# Minibinder mutants against methylated-DNA--protein-cysteine methyltransferase

The target is a bacterial methylated-DNA--protein-cysteine methyltransferase.

Target sequence: MRAHESGLFYMSKILTTEYLSPVGKLIIGSIDEQLCLCDWQERKARSTVDSRLAKGLSAEFVNENSDFNQQAINQLEAYFAGELTQFSISLKLVGTHFQKLVWQGLQAIGYGQTQSYGELATKLNMPSAVRAVANANGANAISIIVPCHRIIGSNGKLTGYAGGLAAKKRLLEIEGVS

Starting binder: NSKAEILARQIKILDEMSGIVIEMALKAQAKANKEGDEEAARMAKILYDLVGKLEAMIQKLEEELEEQQ

A model of the two together, with the target as the first chain:
Amino acid sequence: MRAHESGLFYMSKILTTEYLSPVGKLIIGSIDEQLCLCDWQERKARSTVDSRLAKGLSAEFVNENSDFNQQAINQLEAYFAGELTQFSISLKLVGTHFQKLVWQGLQAIGYGQTQSYGELATKLNMPSAVRAVANANGANAISIIVPCHRIIGSNGKLTGYAGGLAAKKRLLEIEGVS
Amino acid sequence: NSKAEILARQIKILDEMSGIVIEMALKAQAKANKEGDEEAARMAKILYDLVGKLEAMIQKLEEELEEQQ
Repeated sequence: MRAHESGLFYMSKILTTEYLSPVGKLIIGSIDEQLCLCDWQERKARSTVDSRLAKGLSAEFVNENSDFNQQAINQLEAYFAGELTQFSISLKLVGTHFQKLVWQGLQAIGYGQTQSYGELATKLNMPSAVRAVANANGANAISIIVPCHRIIGSNGKLTGYAGGLAAKKRLLEIEGVS
Repeated sequence: NSKAEILARQIKILDEMSGIVIEMALKAQAKANKEGDEEAARMAKILYDLVGKLEAMIQKLEEELEEQQ
């Protein structure tokens, strides 16, 4: 809050922790015991994603670990060890109505499974919205847990990924996709 | 900041409109799928195209909002 305002108004806090994963550094962020950020430190649109979160939640980022962030990190470590196939962390999706629809659709893609953007659009009952689906997939702020890495080209080739193609390849290898 | 507040409001309005259009598109698509209704299928496609345009507009405004910061 601003210094000249009374203590009656507080901005919410997104508590952040850095997590060094086997495939890149992630920023873990939560608010009100819900995960709103699990994203690559180095990616295109870093500031755009962060701005969307701060504005959408009326919140500021605070570099401070929490028991909740540690729970998310523990699950990520189990995932990278090949010991966890389904996350059970409460999520706070911040985005447009369309973005949230797409991200919820991504969550339905099972561990070790892949889809094309066209297949996802069809499953969302929006078969003509493929370009918009692809754009929403790239805007995902909760990498791995909302599994945008499970979208691949219809020819089986890897396409772009916020964390880079090497990270995407490694995530798919962990899940038994080759 | 008055400009940032205006941009944020514009984004919110466009997103609310997009939510309504999405629901209309899903209903039209469901009717097309269930009943083989060709008019409903055409309507769904038009509405999906509109959603794409609304999302593109929102993205431009979000980039502009970021420039205010």

All structures and binding outcomes here are computed predictions, not measurements.

## 1. I58F

In the starting binder, which is the first baseline, I58 on helix 2 packs against target T96. I58F sharply lowers predicted affinity. F58 still meets T96, but binder N33 loses its hydrogen bond to target N125. The ring may be too bulky here, disturbing the fit farther along the interface.

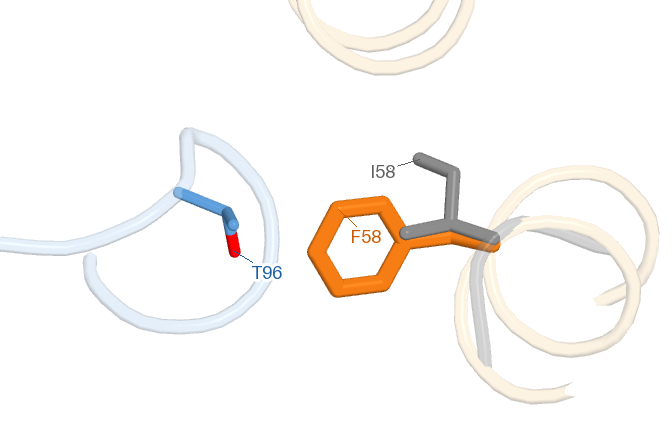
I58F beside target T96, with the old binder laid onto the new pose; in the close-ups the old side chain is gray, the new one orange and target residues blue. Here and below, any dashes link polar atoms that lie close in one sampled model; the text follows the consensus of the predictions, so the two can differ.

## 2. I22M

I22, on helix 1, rests against target H97 and F98. With I22M, the complex is predicted to form far less readily. No reliable binding arrangement emerges. Methionine is also hydrophobic, so the site may depend on isoleucine's compact, branched shape.

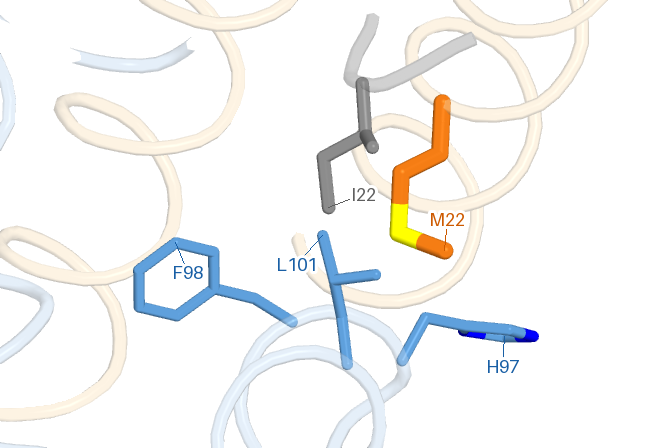
I22M with target H97, F98 and L101.

## 3. I58E

This mutant puts glutamate in place of the helix 2 isoleucine that lies against target T96. Swapping in I58E is expected to leave a much weaker binder. Its placement on the target becomes uncertain, plausibly because a charged group cannot replace a snug nonpolar contact.

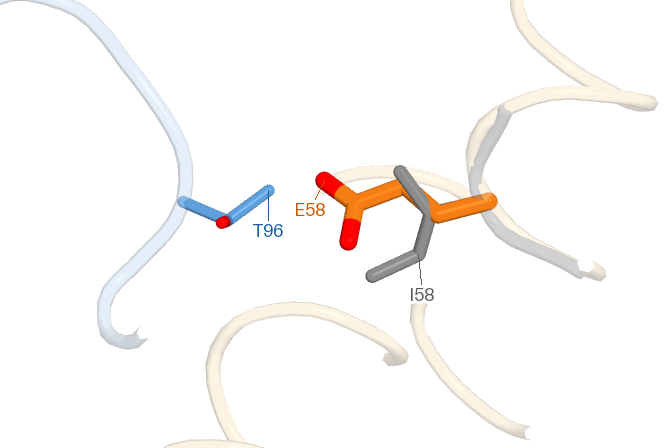
I58E near target T96, with the mutant laid onto the baseline's pose.

## 4. V51L

V51, on helix 2, touches target F98. Relative to the baseline, V51L probably binds far worse. L51 reaches both F98 and M126, and binder Y48 picks up target N125. On helix 1, however, L26 loses target N125 and M126, and Q29 loses P127. The larger side chain seems to make its new contact at the expense of the neighboring helix.

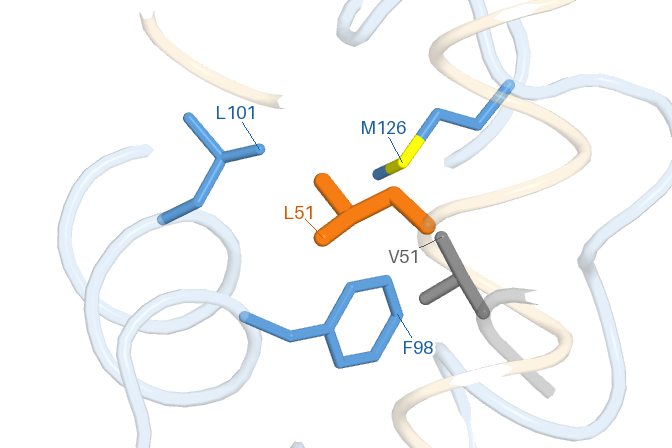
V51L with target F98, L101 and M126.

## 5. L26Y/K45M

L26 on helix 1 lies against target N125 and M126, while K45 on helix 2 contacts S128. If L26Y/K45M is made, binding is likely to be poorer.

The binder shifts, leaving Y26 only grazing target L101 and M45 only grazing N125 and P127. Binder Y48 and V51 gain contacts with target N125 and M126, respectively, and D49 gains a hydrogen bond to S128. Meanwhile, binder I22 loses F98, and Q29 loses N125 and P127. Weaker packing by helix 1 may explain the decline, but neither mutation can be blamed individually.

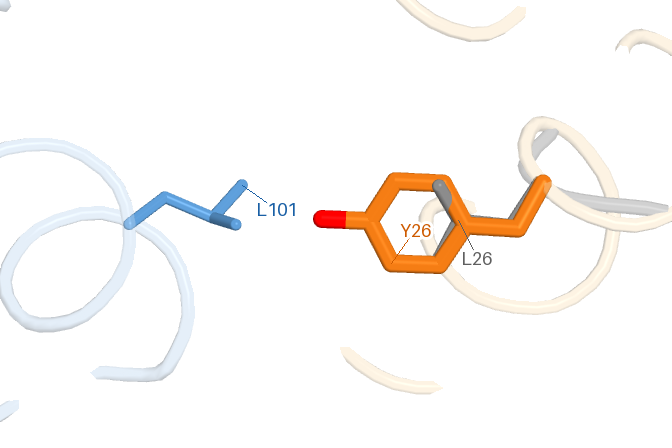
L26Y near target L101, with the old binder laid onto the new pose.

## 6. I58S

Here a small, polar serine replaces I58, the helix 2 contact for target T96. I58S causes a large drop in predicted affinity. The mutant has no dependable docked position. With aromatic, charged and small replacements all faring badly, this spot appears to need a medium-sized aliphatic side chain.

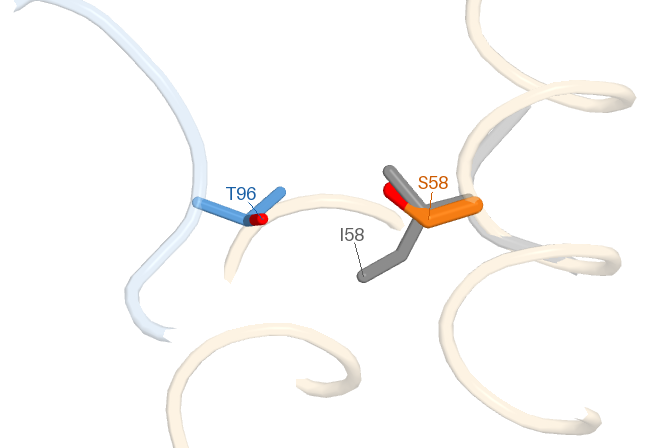
I58S with target T96.

## 7. E55M

E55, on helix 2, hydrogen-bonds to target T96 and packs against both T96 and F98. With E55M, the modelled complex forms much less readily. The binder cannot be placed with confidence. Methionine has similar reach but no carboxylate, which suggests that the hydrogen bond helps anchor this helix.

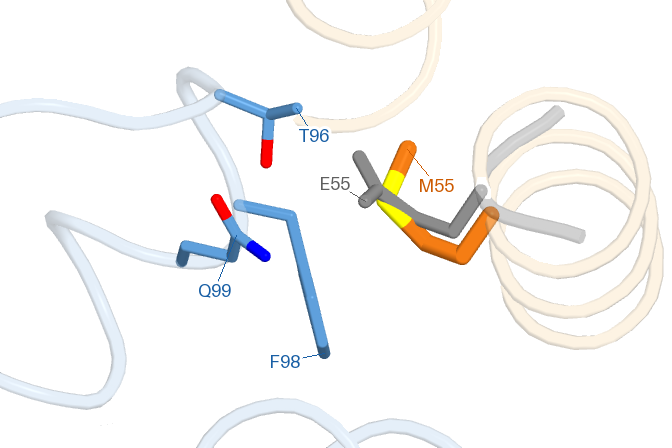
E55M with target T96, F98 and Q99.

## 8. V51E/E62K

Both positions lie on helix 2, where V51 packs against target F98 and E62 just brushes R52. Swapping in V51E/E62K is predicted to give a far weaker binder.

The binder sits differently, with E51 against target M126 instead of F98 and K62 making no consistent contact. A carboxylate on a hydrophobic patch could be costly, as could a lysine near an arginine. This mutant cannot separate the two effects.

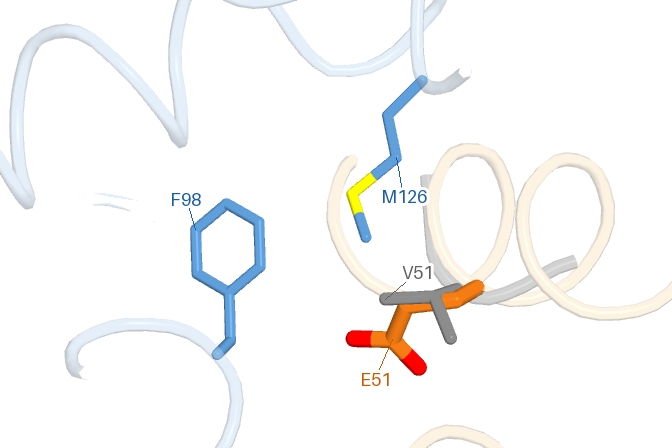
V51E with target F98 and M126, with the old binder laid onto the new pose.

## 9. I22N

Asparagine replaces the helix 1 isoleucine that contacts target H97 and F98. Compared with the baseline, I22N probably binds much worse. N22 only skims target F98, L101 and M126, although binder E62 now packs against R52. A polar amide presumably suits this greasy surface poorly. Together with I22M, this suggests that both shape and hydrophobicity matter.

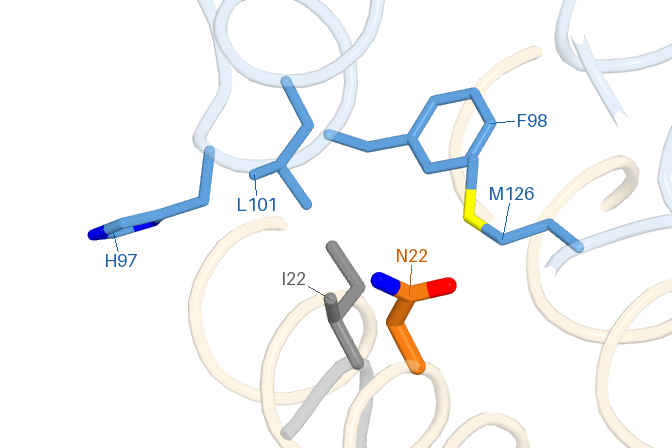
I22N with target H97, F98, L101 and M126.

## 10. E62Y

E62, toward the end of helix 2, makes only glancing contact with target R52. If E62Y is made, binding is likely to be better. Y62 packs against R52, as aromatic rings often do with arginine. The gain could come from that contact or from having a neutral residue here. E62Y joins the baseline.

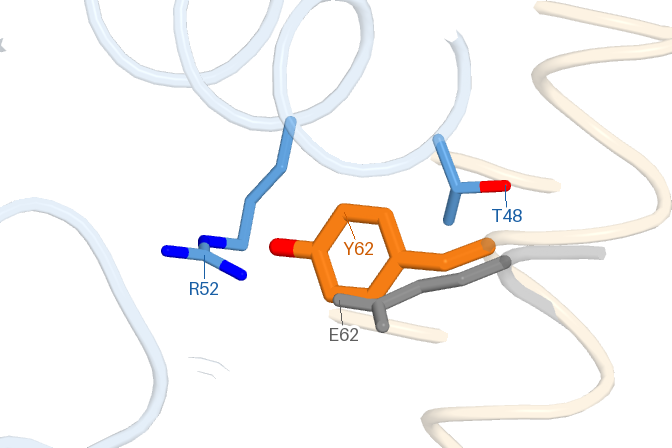
E62Y with target T48 and R52.

## 11. E23K

E23, on helix 1, has no lasting contact with the target. E23K leaves predicted affinity about unchanged. K23 makes no lasting contact either, which probably explains why the charge reversal is tolerated. The baseline keeps E23.

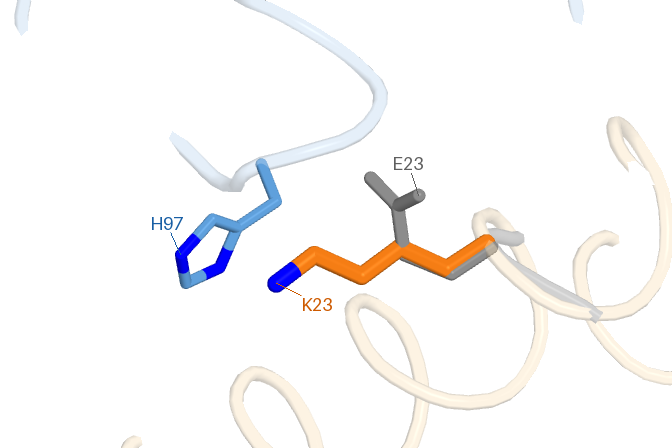
E23K with target H97.

## 12. Y48F

Y48, on helix 2, hydrogen-bonds to the backbone of target N125 and packs against M126 and A129. With Y48F, the complex is predicted to form more readily.

F48 keeps that packing but cannot make the hydrogen bond, and binder L26 loses its contact with M126. These changes do not explain the gain, though a fully nonpolar ring may suit the patch better. Y48F is carried forward alongside E62Y.

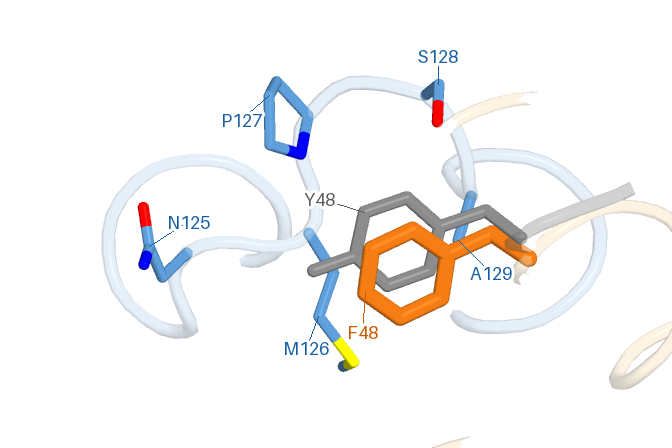
Y48F with target N125, M126, P127, S128 and A129.

## 13. G19A/E66A

G19 on helix 1 scarcely reaches target H97. E66, at the end of helix 2, hydrogen-bonds to target S47 and T48 and packs against S47. Swapping in G19A/E66A is expected to make a stronger binder.

A19 now packs against H97, while A66 still touches S47 without the hydrogen bonds. The added methyl at 19 may fill a gap, and alanine favors a helix more than glycine does, but neither mutation is tested alone. Both enter the baseline.

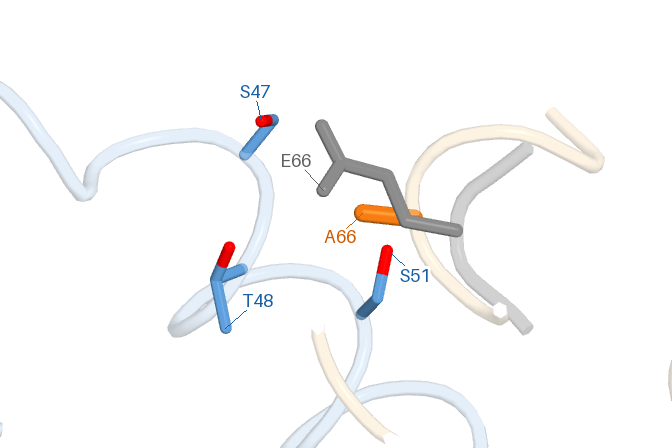
E66A with target S47, T48 and S51.

## 14. Y62N

The baseline's Y62, on helix 2, lies against target R52. Relative to that baseline, Y62N probably binds about the same. N62 only lightly touches target T48 and R52, so ring packing appears dispensable in this background. The earlier gain may owe something to removing glutamate, though the contacts do not show why. Y62 stays.

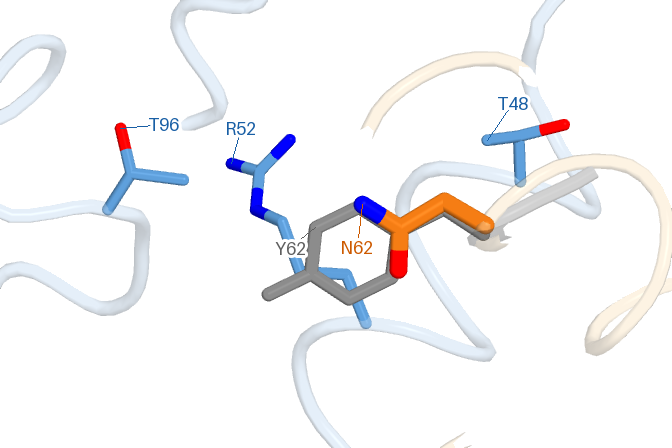
Y62N with target T48, R52 and T96.

## 15. A8M

A8, early in helix 1, contacts target K55. If A8M is made, binding is likely to be comparable. M8 also meets K55, and binder L65 gains a contact with target S51. This edge of the interface seems to have room for a longer side chain without rewarding it. The baseline keeps A8.

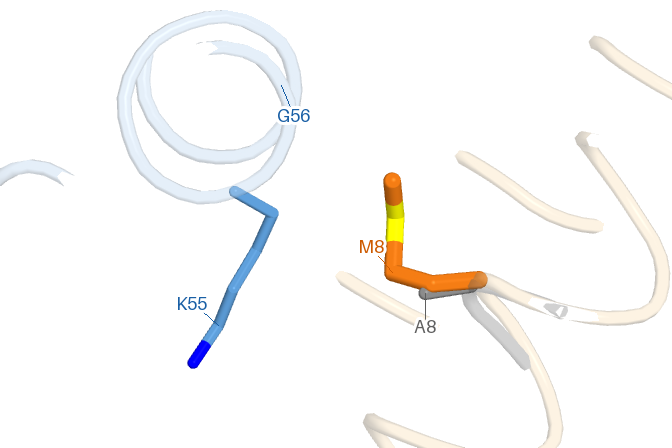
A8M with target K55 and G56.

## Final design

The best design is G19A/Y48F/E62Y/E66A. It is predicted to bind far better than the starting binder, with a confidently modelled interface.

Final binder: NSKAEILARQIKILDEMSAIVIEMALKAQAKANKEGDEEAARMAKILFDLVGKLEAMIQKLYEELAEQQ

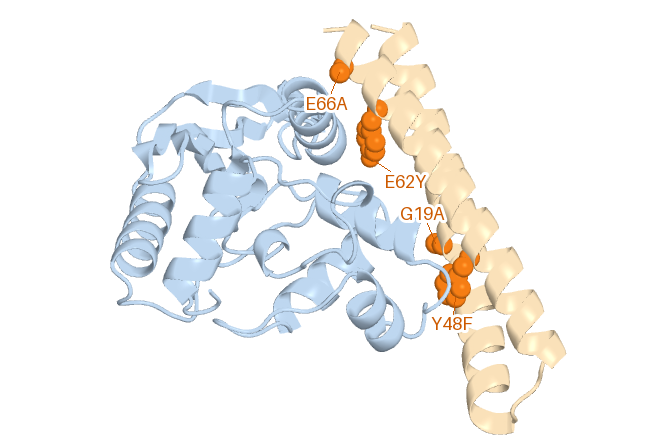
The whole final complex, with the target pale blue, the binder pale orange and side chains that differ from the start as orange spheres.

## What the target wants

The predictions favor a close fit around target T96, H97 and F98. Keep compact, branched hydrophobic residues at binder I22, V51 and I58, and keep E55 for its hydrogen bond to T96. Every replacement tried at these positions, even a conservative one, comes with a large predicted loss. Binder D15 also hydrogen-bonds to H97, though its importance is untested.

Along target N125 to A129, the predictions favor a nonpolar ring at binder 48, against M126 and A129. Binder L26, Q29, N33 and K45 contact this stretch too. Avoid added bulk that loosens helix 1 here, even if it creates contacts elsewhere.

Near target R52, the predictions favor a neutral residue at binder 62, with tyrosine and asparagine faring similarly. Alanines at binder 19 and 66 are favored as a pair, while positions 8 and 23 tolerate the changes tried. Preserving every hydrogen bond is unnecessary: those of binder Y48 and E66 disappear in mutants predicted to bind better.